Researcher: An arginine in a loop just ahead of a helix marks this site on a pyridoxamine 5'-phosphate oxidase N-terminal domain-containing protein from unclassified Chloroflexota.

The target is: MATLTPEQRKLFEDKNLVTVASLGKDGTPRSTAIWVDIDGDDILLNGPMTRAWMQNLKRNPKVALSIYDNKQIYNQVRVLGEVVDITSEGGEAHIDKLSQKYNGRDYPDHRPNEPRHIARVKITKVV

The starting binder, a nanobody numbered sequentially rather than by antibody convention, is: EVQLVESGGGVVQPGGSLRLSCVASRITIENYEMAWYRQTPGNQRDWLATIDEGDAQIYADSVKGRFTVSRDNAKNTVYLQMNSLRPEDTALYYCRDLDFDYWGQGTLVTVSS

Modeller: That arginine, target R51, meets the binder's CDR1 and CDR3 loops. CDR2 faces target R30, while the framework and CDR3 meet the target loop spanning D109 to E114. All structures and binding effects here are computed estimates, untested by experiment.

Researcher: Does R96D leave binding unchanged?

Modeller: No, predicted binding drops sharply. In CDR3, R96 forms salt bridges with target D109 and E114, despite lying near target R111. Aspartate would face those acids with their own charge, and the design has no reliable placement.

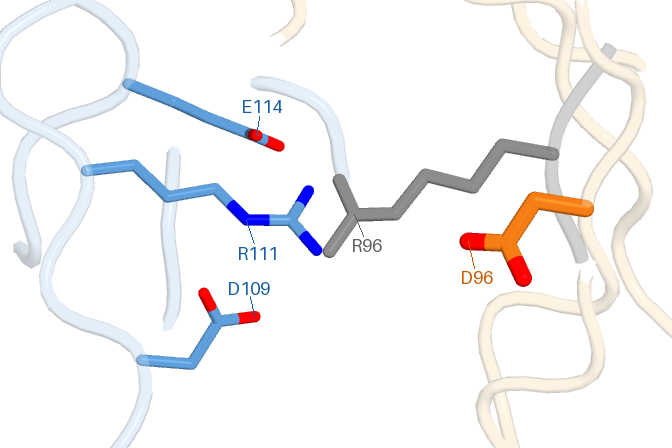
R96D beside target D109, R111 and E114, with the old side chain gray, the new orange and target residues blue. In every panel, a dashed line is a polar contact in that particular model; the discussion ignores those that don't recur across predictions.

Researcher: Is binding preserved with E33V?

Modeller: No, it is predicted to be greatly reduced. In CDR1, E33 pairs with target R51 and hydrogen-bonds to the backbone of target A52. Valine can do neither, and no convincing complex emerges.

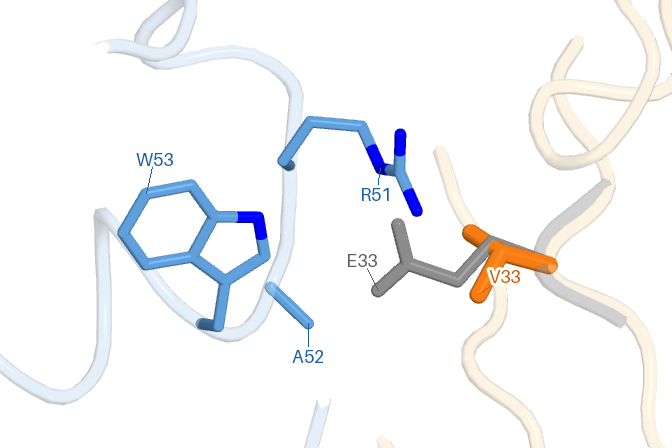
E33V overlaid on the earlier pose, with target R51, A52 and W53.

Researcher: What's the likely effect of R96I?

Modeller: A large predicted loss, with the binder's position uncertain. Isoleucine adds no negative charge, so losing the bridges to target D109 and E114 may be damaging even without repulsion.

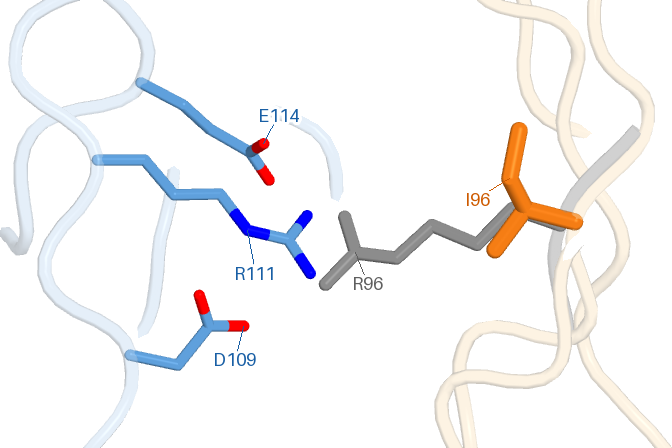
R96I with target D109, R111 and E114.

Researcher: Suppose E33R were introduced. What would happen?

Modeller: Binding is expected to weaken severely, and the design finds no dependable fit. A positive side chain replaces the acidic partner of target R51, plausibly turning attraction into repulsion.

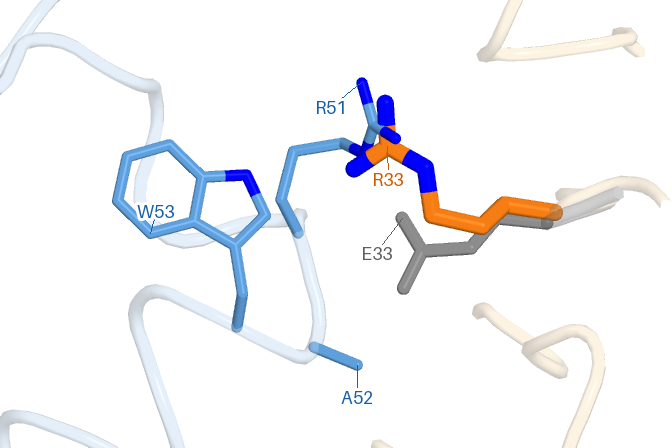
E33R overlaid on the earlier pose, with target R51, A52 and W53.

Researcher: How does E30K fare against the current lead, still the starting design?

Modeller: Far better in the predictions, so it becomes the current lead. Neither side chain at this CDR1 position touches the target consistently. Binder E33 gains a hydrogen bond to the backbone of target W53, but the contacts do not fully explain so large a gain.

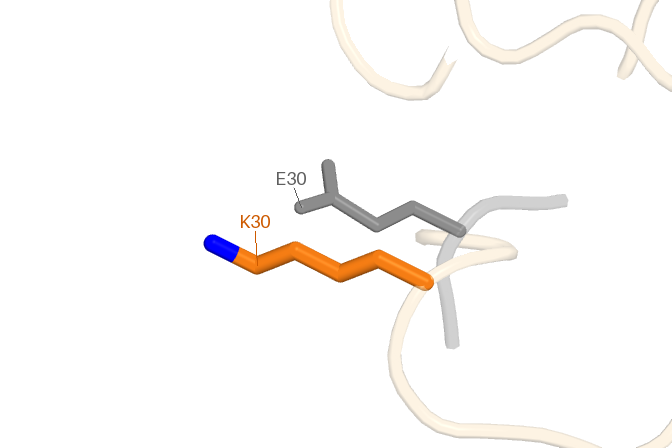
E30K, with no target residue close enough to draw.

Researcher: Does R96S leave the target bound more firmly?

Modeller: No, much less firmly as modelled, with no settled placement. Serine is short and neutral, and cannot replace the current lead's salt bridge to target D109.

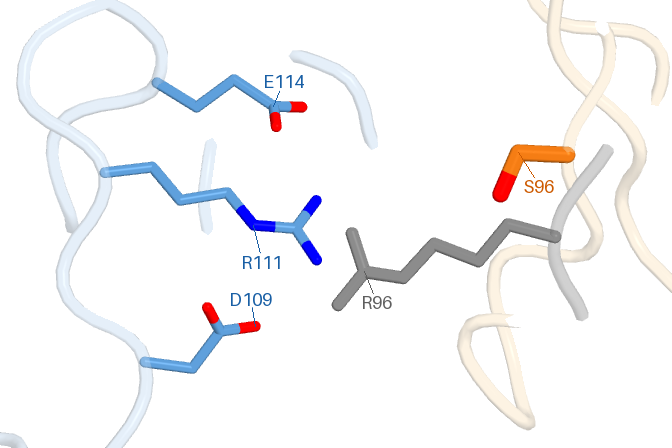
R96S with target D109, R111 and E114.

Researcher: Does L98E leave binding unchanged?

Modeller: No, predicted binding falls steeply, leaving no trustworthy complex. In CDR3, L98 rests against target R51 and hydrogen-bonds to it through the binder backbone. Although glutamate could attract arginine, this spot seems to need nonpolar packing.

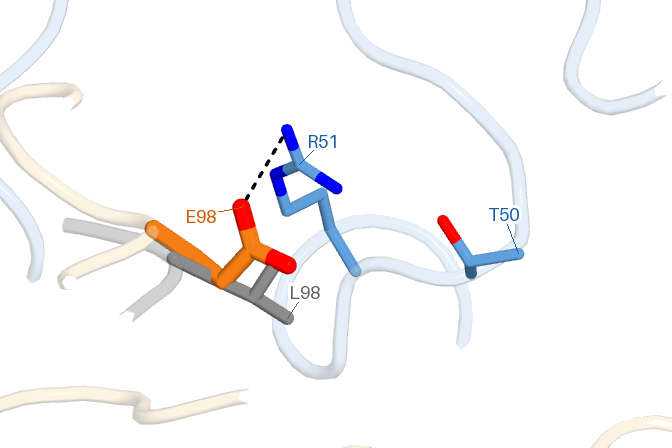
L98E with target T50 and R51.

Researcher: Is binding preserved with D99L?

Modeller: No, computed binding is reduced. This CDR3 position loses its salt bridge to target R51, and leucine makes no lasting contact. That arginine also loses its bridge to binder E33 and its hydrogen bond to binder L98, and now lies near binder R96. D99 may help hold it in place.

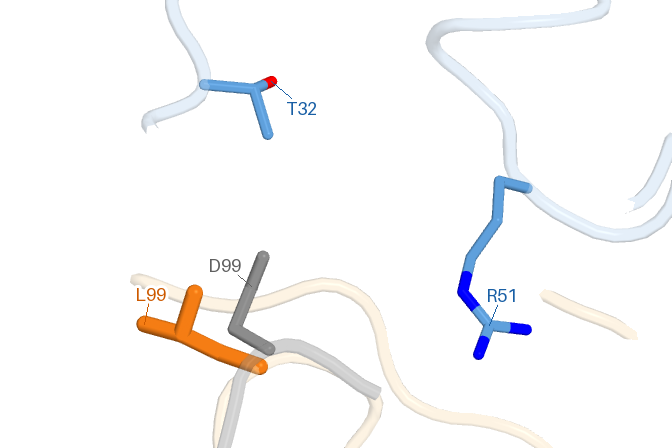
D99L with target T32 and R51.

Researcher: What's the likely effect of D99Y?

Modeller: A large predicted loss. Tyrosine gives up the bridge to target R51 without finding a stable partner, and binder I58 loses contact with target A52. Bulk apparently cannot substitute for charge here.

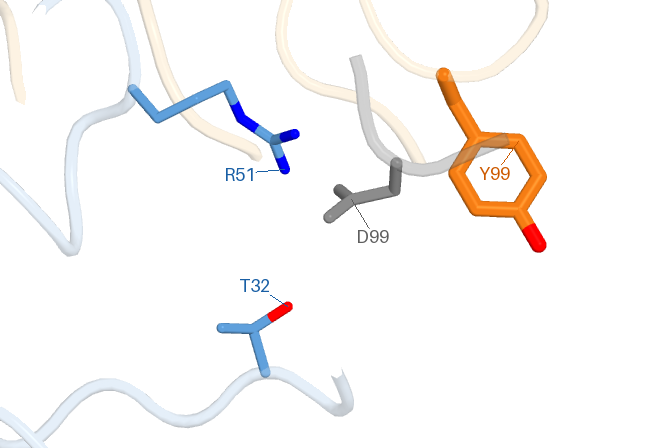
D99Y with target T32 and R51.

Researcher: Suppose the binder carried E53D?

Modeller: Modelled binding would weaken greatly. In CDR2, E53 lies against target R30. Aspartate keeps that contact and adds a salt bridge, but binder D52 loses its own bridge to R30. The exchange may be unfavorable, even though the backbone of binder R45 gains a hydrogen bond to target R111.

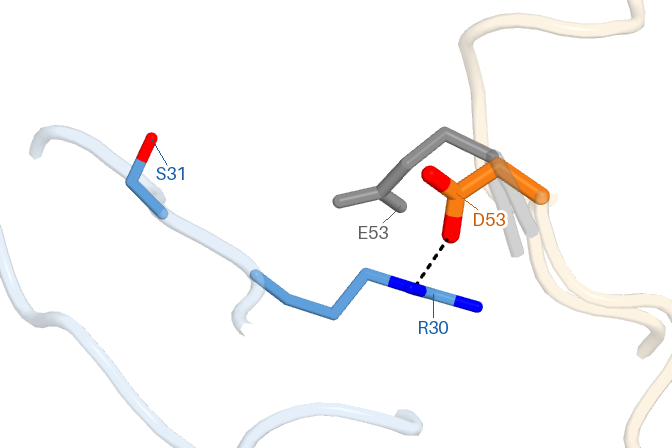
E53D with target R30 and S31.

Researcher: How does L98M compare with the current lead?

Modeller: It is predicted to fare better, and is kept alongside E30K. Methionine retains the packing and backbone hydrogen bond with target R51 while also reaching target T50. Its flexible, nonpolar chain probably fits this surface more fully.

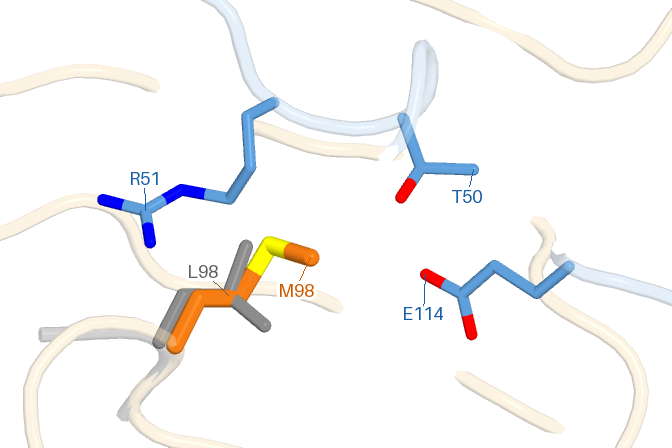
L98M with target T50, R51 and E114.

Researcher: On this new lead, does E53D hold the target more firmly?

Modeller: No, less firmly by prediction. Aspartate trades packing against target R30 for a salt bridge. Both designs with this change suggest that glutamate's extra length suits the position.

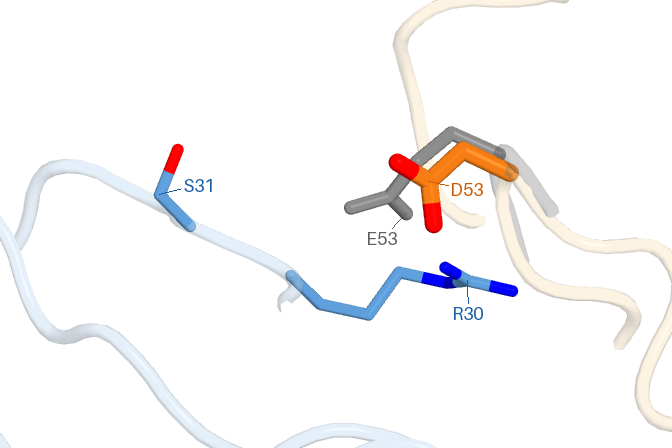
E53D with target R30 and S31.

Researcher: Does E33H leave binding unchanged?

Modeller: No, expected binding drops heavily, with no reliable docking. Mostly neutral histidine is probably a poor substitute for a carboxylate that engages both target R51 and the backbone of target A52 and W53.

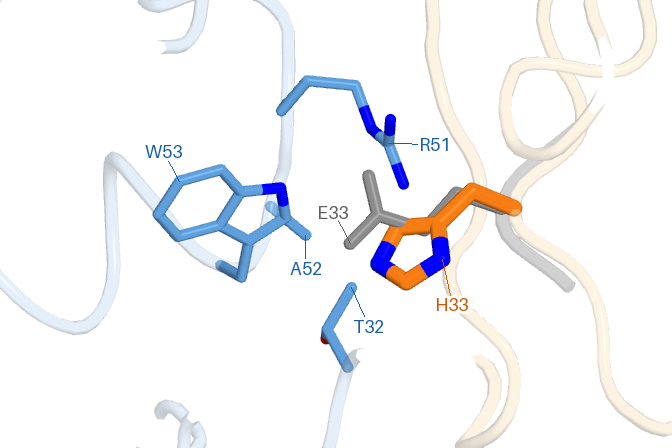
E33H overlaid on the earlier pose, with target T32, R51, A52 and W53.

Researcher: Is binding preserved with I58Y?

Modeller: No, it is predicted to be much reduced. Tyrosine keeps this CDR2 position's contacts with target A52 and Q55, touches target K25 and hydrogen-bonds to target N56. The backbone of binder Q57 also bonds to K25. However, binder E33 and T50 lose hydrogen bonds to the target backbone at W53 and T50 respectively, and binder D52 leaves target A52. The larger ring may dislodge its neighbors.

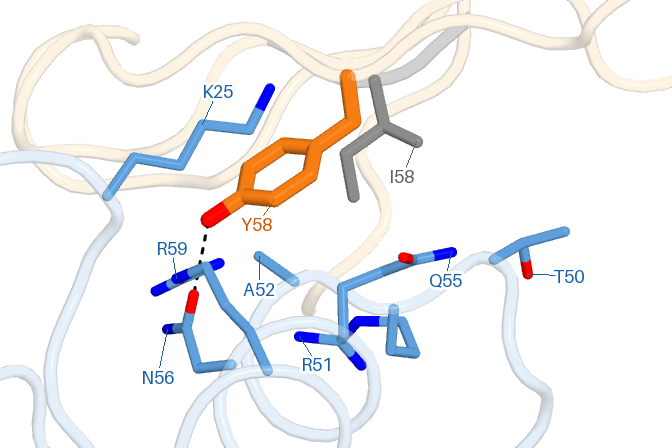
I58Y with target K25, A52, Q55, N56 and nearby residues.

Researcher: What's the likely effect of D101R?

Modeller: No real predicted difference, so D101 stays. This CDR3 aspartate only grazes target Y107, and arginine merely brushes target Y107 and D109. Binder Q57 gains a backbone hydrogen bond to target K25, without evident benefit.

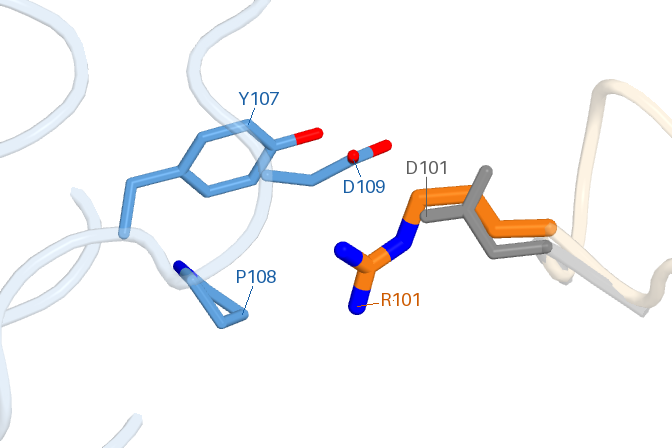
D101R with target Y107, P108 and D109.

Researcher: Suppose A56D were introduced. What then?

Modeller: Binding is expected to improve, and the change joins the current lead. Alanine in CDR2 scarcely reaches target R30. Aspartate forms a salt bridge with it, settles against target K25 and hydrogen-bonds to that lysine's backbone. The backbone of binder Q57 bonds to K25 too. An acid seems well matched to this basic patch.

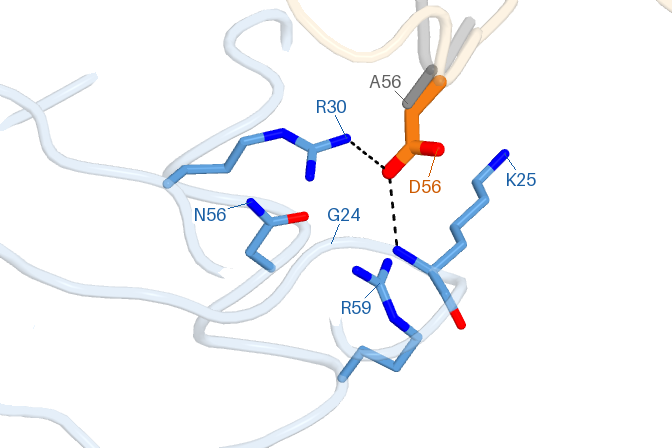
A56D with target G24, K25, R30, N56 and R59.

Researcher: How does D101F fare against the current lead?

Modeller: About equally in the predictions, and it is not kept. Phenylalanine removes a negative charge near target D109 and leans on target Y107, but binder R96 loses its bridge to target E114. These effects may cancel.

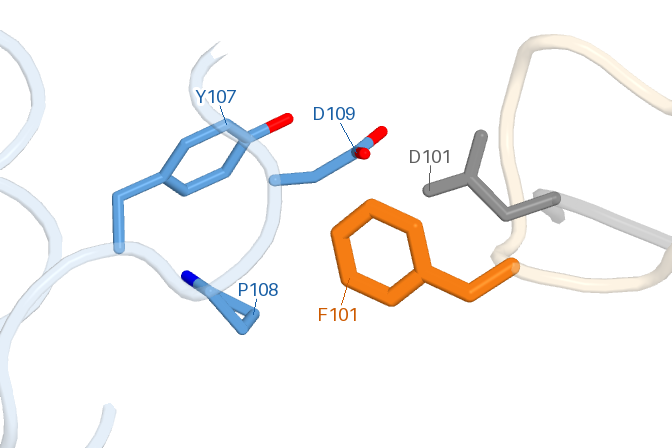
D101F with target Y107, P108 and D109.

Researcher: Does E33M leave the target bound more firmly?

Modeller: No, far less firmly as modelled. Methionine touches target A52 and Q55 but loses the bridge to target R51 and the hydrogen bonds to the target backbone. The binder shifts, rearranging its framework contacts and gaining a backbone hydrogen bond from N31 to target R30. These apparently cannot replace glutamate's anchoring.

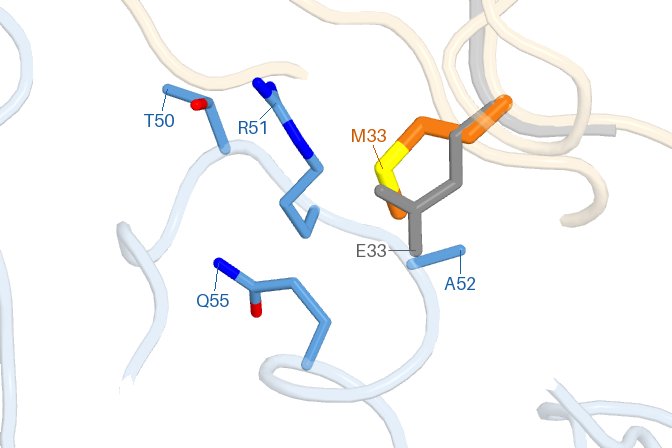
E33M with the old binder overlaid on the new pose, beside target T50, R51, A52 and Q55.

Researcher: Which design comes out best overall?

Modeller: The one carrying E30K, A56D and L98M, predicted to bind far better than the start, with a confidently modelled interface.

Its sequence is: EVQLVESGGGVVQPGGSLRLSCVASRITIKNYEMAWYRQTPGNQRDWLATIDEGDDQIYADSVKGRFTVSRDNAKNTVYLQMNSLRPEDTALYYCRDMDFDYWGQGTLVTVSS

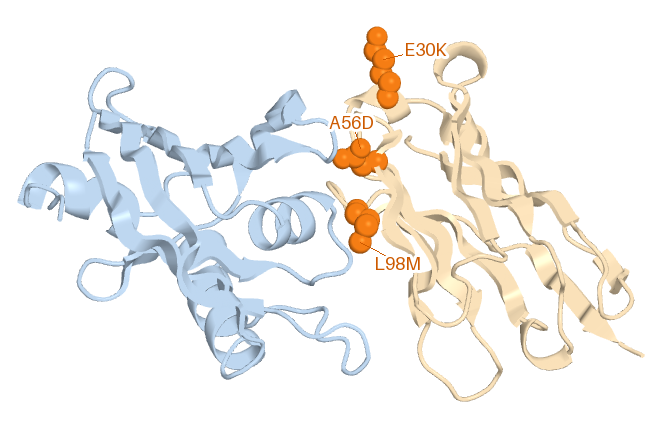
The final complex, with the target pale blue, the binder pale orange and the changed side chains as orange spheres.

Researcher: What does this target want from a binder?

Modeller: The predictions favor surrounding target R51 with glutamate at binder position 33, aspartate at 99 and a nonpolar chain at 98, preferably methionine. They favor arginine at 96 opposite target D109 and E114, with framework residues Y37, Q44, R45, D46 and W103 lining the same loop. In CDR2, they favor D52, E53 and D56 around target R30, with D56 also reaching target K25.

Binder position 30 prefers lysine to glutamate for unclear reasons, while 101 tolerates varied chemistry. The predictions argue against removing the charges at 33, 96 or 99, putting an acid at 98, shortening 53 or enlarging 58 to tyrosine. New contacts appear most useful when the existing ones survive.